# Side chains at the interface of a minibinder and a patatin-family phospholipase

The target was a patatin-family phospholipase from Leptospiraceae, possibly a single domain of it: MSSLPKFTKKKKGKALIIEGGGMRGSFAGGVLSSMAPTYPPNKFDLIVAVSSGSCSSAYYVTEPNPSSEDIERALDIWRKELSGNHLISFWNLFRGKRILDQDYLIDHIFQEKVPIKAEILKQRKTVPFYIVVANFKTLQPEYIKATSQNLFSLLRAATSLPIATKGYGLLENSKYTDGGVLDPIPVEAVLSAGYKDITVILTKPMDFRLTPTSPLLGSLAFPKFPEMGKAFIEQRYRRYNRAMEILNDPPKGIRFEIIAPEKTLPAGRMTTNANLLRENVRLGIELGKKIFPK

The starting design was a helical minibinder of 84 residues: FFEAFLMLLGGANSKDAKEFLGEIIEMFEEMVDASADKALVQELINYMKELKKTGNVTKASIKRLRSLIKQTGASEGAYDDAKN

The site included a hydrophobic helical patch on the target (F90, W91, L93 and F94), a leucine-rich helix (L216, L217 and L220) preceded by the S214 loop, and another loop around R269 and M270. All structures, and all gains, losses and ties in binding, were computed rather than measured. Each mutant was made from, and compared with, the best design so far, called the template.

## The loops around target R269 and S214

E30D with R64K had essentially no predicted effect on binding, so the template stayed. In binder helix 2, E30 had hydrogen-bonded to the backbone of target R269 and M270, and the shorter aspartate did the same, although it no longer rested against R269. Binder position 64, in helix 4, had no lasting target contact with either side chain.

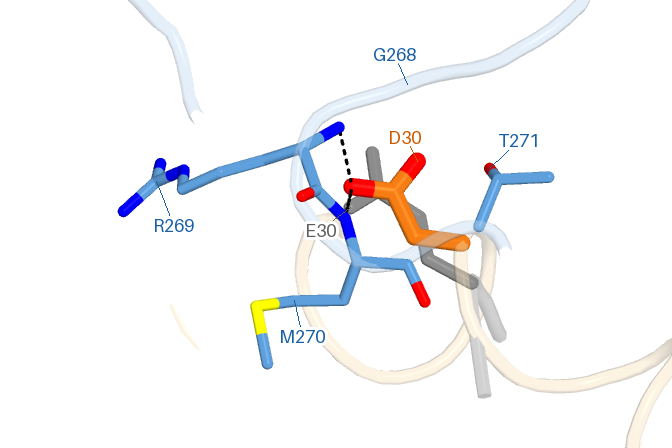
E30D beside target G268, R269 and M270, with the old side chain gray, the new one orange and target residues blue. Throughout, dashed lines are the polar contacts of just the one model drawn; the text follows the consensus of the predictions, so the two can differ.

Within the binder, E19D, E30R and E76M decreased predicted affinity and were dropped. Binder E19 had grazed target S214, E30 had held the R269 loop, and E76 had leaned on target W91. The mutant could not be placed reliably, so its contacts were unknown. An arginine near target R269 might have been repelled, but any of the replacements could have contributed.

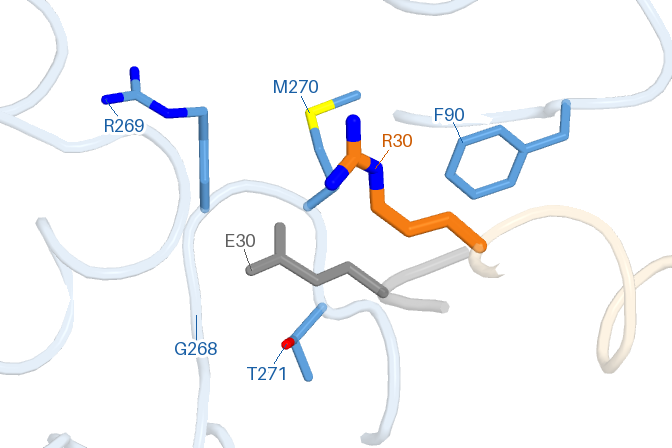
E30R with target F90 and the loop from G268 to T271.

A4R and E19H, applied together, yielded a much tighter predicted binder, which became the template. In helix 1, A4 had scarcely reached target L220, whereas the long arginine lay against L220 and P223. In helix 2, H19 settled onto target S214 and hydrogen-bonded to the P212 backbone, plausibly because histidine can donate to a carbonyl and a charged glutamate cannot. Binder E23 also gained a hydrogen bond to target S214, while E30 traded its backbone bonds for a salt bridge with target R269. Neither replacement was tested alone.

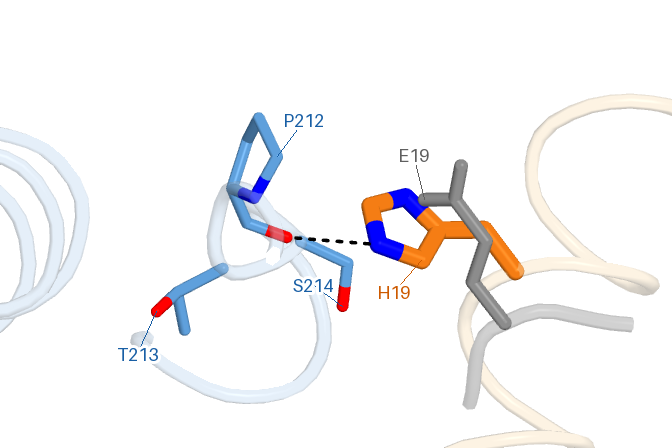
E19H beside target P212, T213 and S214.

## The target's leucine-rich helix and aromatic patch

As modelled, L8Y, S35I and V41L in the binder greatly weakened binding and were not kept. Y8 met target L216, S219 and L220 as leucine had, I35 still touched target F90 and W91, and L41 still touched F90. Only the contact between binder R4 and target L220 disappeared. The larger side chains may have crowded the interface, but the contacts explained little of so large a loss.

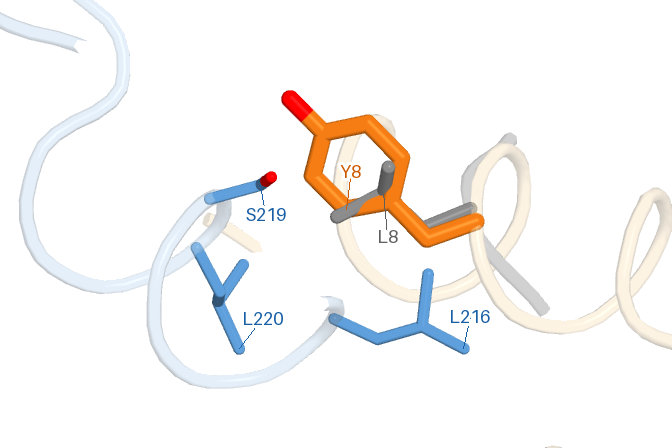
L8Y against target L216, S219 and L220.

On this prediction, S35M, G77K and D80H made binding stronger, and all entered the template. From a binder loop, S35 had touched target F90 and W91; the flexible, nonpolar methionine lay against F90 and F94. In helix 4, K77 and H80 both met target W91, where the template's G77 and D80 had made no lasting contact. Fuller coverage of these aromatic rings probably helped, although binder V41 lost touch with target F90.

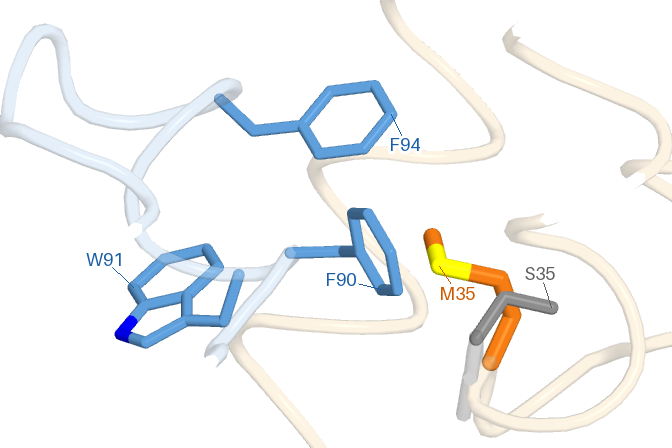
S35M among target F90, W91 and F94.

Under F2P and F20Y, the modelled interface became far weaker, and the template was retained. Binder F2 had covered target L93 and F94, but proline only brushed F94. Binder F20 had nestled among target L216, L217 and L220, whereas tyrosine touched S214 and L216. Losing a ring in helix 1 and bringing a hydroxyl to the leucines could each have been costly.

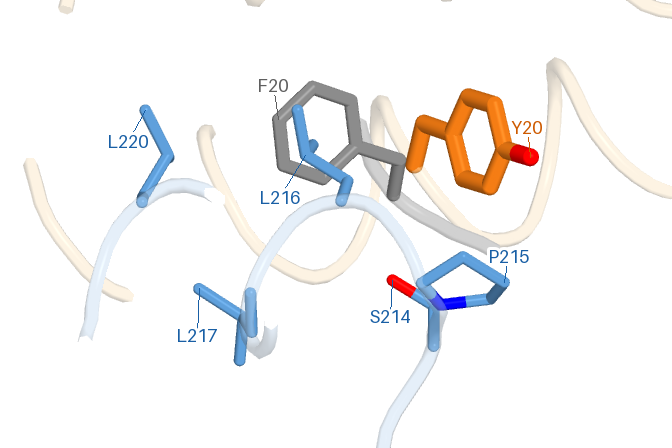
F20Y with target S214, L216, L217 and L220.

## Binder helix 3

N46D was predicted to be neutral for binding and was not carried forward. Neither asparagine nor aspartate made lasting contact with the target from this helix 3 position, which probably explained why the added charge mattered little.

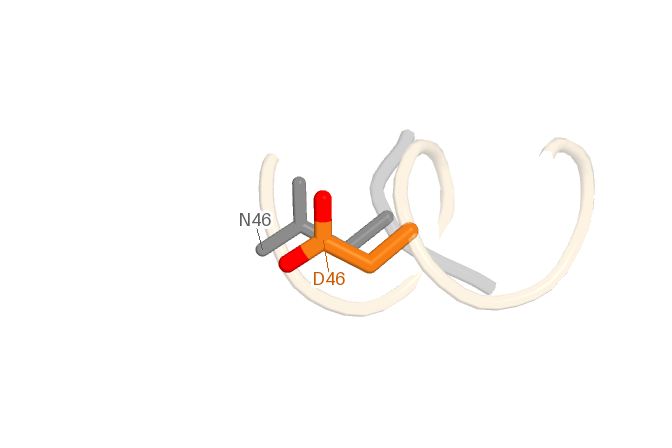
N46D, with no target residue near enough to be drawn.

## Binder helix 2 along the target loops

The E23I and G73W replacements sharply decreased predicted affinity and were discarded. Binder E23 had hydrogen-bonded to the backbone and side chain of target S214 while resting on L217. Isoleucine kept only the L217 contact, and the bond from binder H19 to target P212 also vanished. In helix 4, W73 lay on target F94, which glycine had only skimmed. The lost polar contacts were a likely cause, though the bulky tryptophan could have contributed.

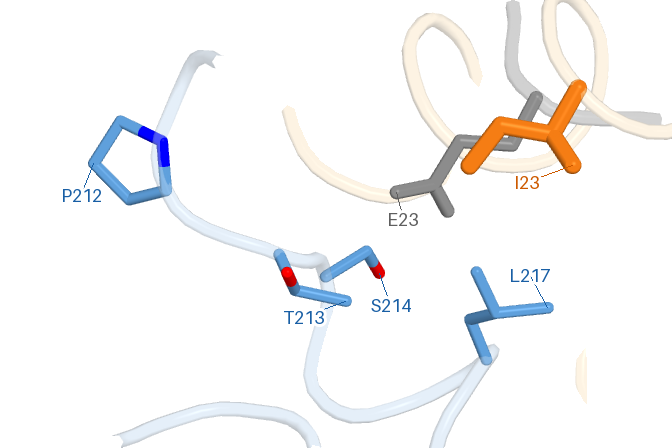
E23I beside target P212, T213, S214 and L217.

H19L, E23Q and M27E, applied to the template, yielded a looser predicted binder and were set aside. L19 still touched target S214, but its nonpolar side chain could not bond to P212. Q23 bonded to the backbone of target P212 and S214, yet lost the bond to the S214 side chain. E27 formed a salt bridge with target R269, where methionine had made no stable contact. The new polar contacts apparently did not repay the cost of the combination.

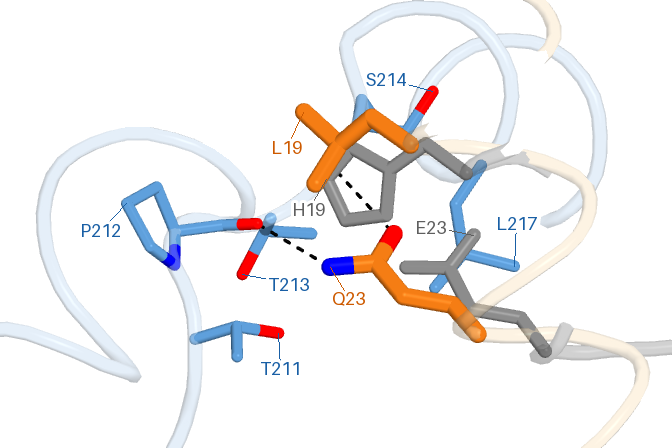
E23Q and H19L along target T211 to S214 and L217.

As computed, A34N in the binder left binding about as it was, and the template kept alanine. Asparagine preserved the contact with target F90, reached T271 and hydrogen-bonded to T272, while binder E30 stopped resting against target M270. Exposed hydrogen bonds often just replace bonds to water, which may explain the tie.

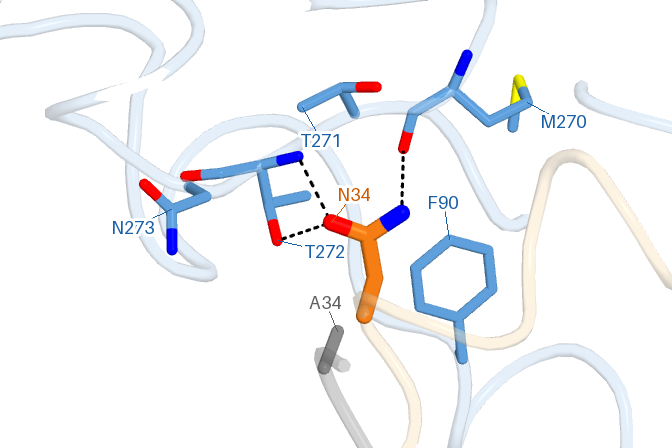
A34N with target F90 and the loop from M270 to N273.

## Around target F94 and the flanking loops

V41F made predicted binding stronger, and this mutant became the template. In helix 3, valine no longer had a stable target contact, and phenylalanine only grazed target F94. Elsewhere, binder M27 gained contact with target M270, and binder D33 hydrogen-bonded to target N273. The direct contact hardly explained the gain; the ring may have adjusted how the binder's helices sat together.

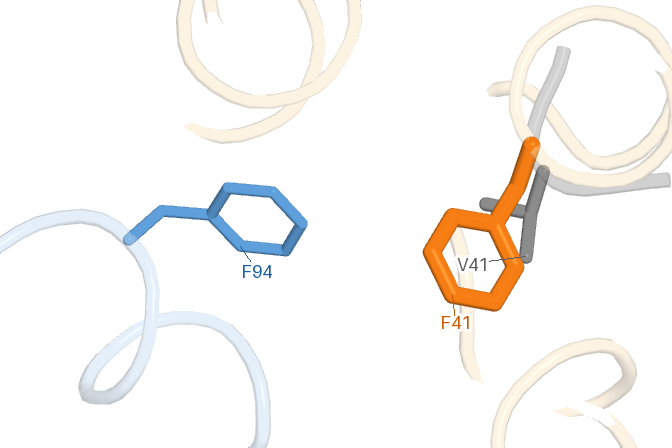
V41F near target F94.

Under F1Y, F2I and F5Y, the interface was expected to become weaker, so the phenylalanines stayed. At the binder's N terminus, position 1 shifted from target L93 to I163 and L220. I2 kept target F94 but also gave up L93, and Y5 merely brushed target L220, as F5 had. The contacts of binder M27 and D33 disappeared. Both proline and isoleucine at position 2 had lost L93, suggesting that the ring's reach mattered, although neither was tested alone.

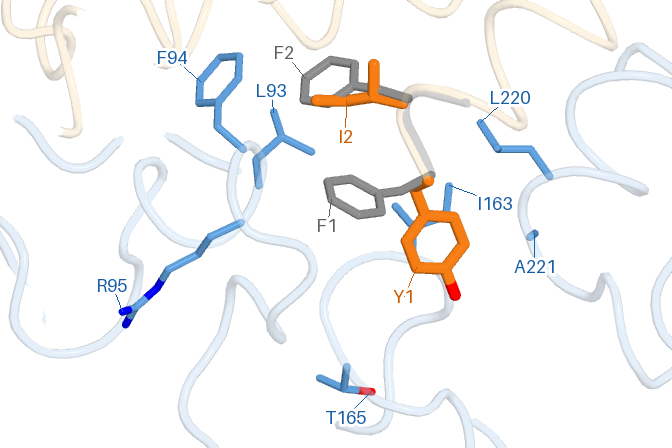
F1Y and F2I with target L93, F94, I163 and L220.

E23W was unfavorable for predicted binding and was not adopted. Tryptophan lay against target T213 and L217 but made none of glutamate's hydrogen bonds to S214, and binder M27 and D33 again lost their contacts. This mutant isolated position 23. Isoleucine, glutamine and tryptophan all lacked the bond to the S214 side chain, suggesting that a carboxylate suited this serine particularly well.

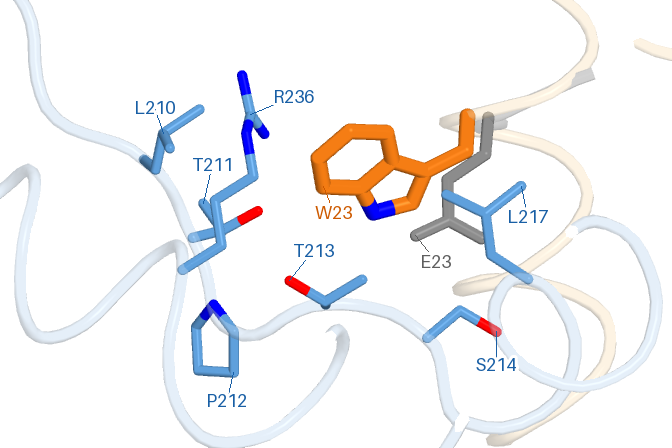
E23W beside target T213, S214 and L217.

Within the binder, D33K, I69A and E76S greatly decreased predicted affinity, leaving the template unchanged. K33 lost aspartate's hydrogen bond to target N273. In helix 4, A69 still touched target F94 but offered less nonpolar surface than isoleucine, and S76 kept target W91 while losing F94. Binder F2 also lost target L93. Thinner coverage of the hydrophobic patch may have outweighed new contacts from binder F28, A34 and L44, but the replacements' effects could not be separated.

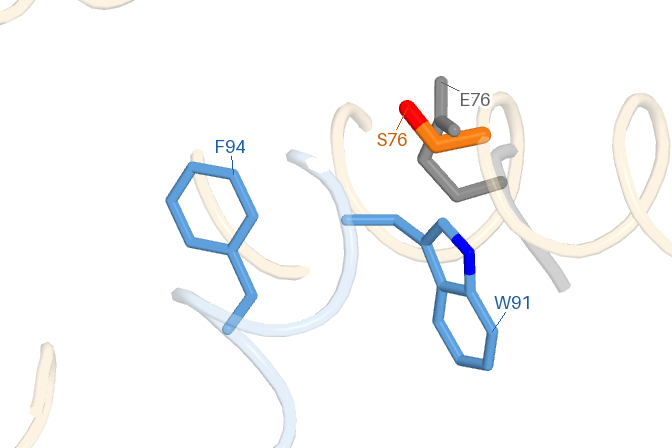
E76S beside target W91 and F94.

## The whole interface

The best design carried A4R, E19H, S35M, V41F, G77K and D80H. Its interface was modelled with confidence, and its predicted binding was far stronger than that of the starting design.

Its sequence was: FFERFLMLLGGANSKDAKHFLGEIIEMFEEMVDAMADKALFQELINYMKELKKTGNVTKASIKRLRSLIKQTGASEKAYHDAKN

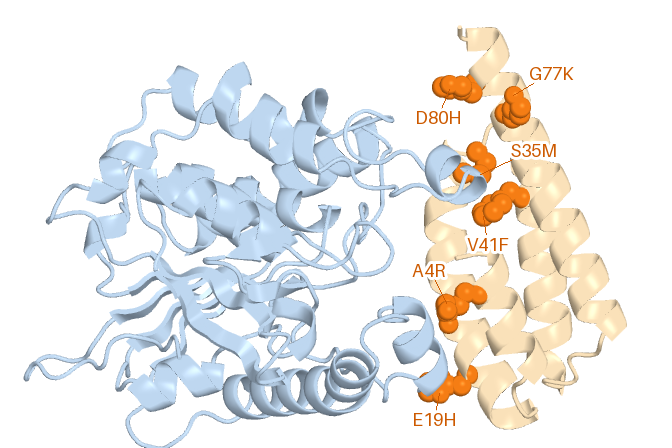
The final complex, with the target pale blue, the binder pale orange and side chains that differ from the start as orange spheres.

The predictions favored broad coverage of the target's hydrophobic helices. Nonpolar binder F1, F2, M31, M35 and I69 covered target F90, L93 and F94, while the sizeable E76, K77 and H80 surrounded target W91. Binder L8 and F20, with the long R4, covered the leucine-rich helix. Phenylalanine was preferred to valine at binder position 41, despite little direct contact.

At the target loops, the predictions favored hydrogen-bonding partners: histidine at binder position 19 for P212, glutamate at 23 for S214, either acidic residue at 30 for the R269 and M270 backbone, and possibly aspartate at 33 for N273. They argued most directly against tryptophan at 23. With less certainty, because these replacements came in groups, they also disfavored tyrosine at 8 or 20, leucine at 19, positive charge at 30 or 33, and smaller side chains at 2, 69 or 76.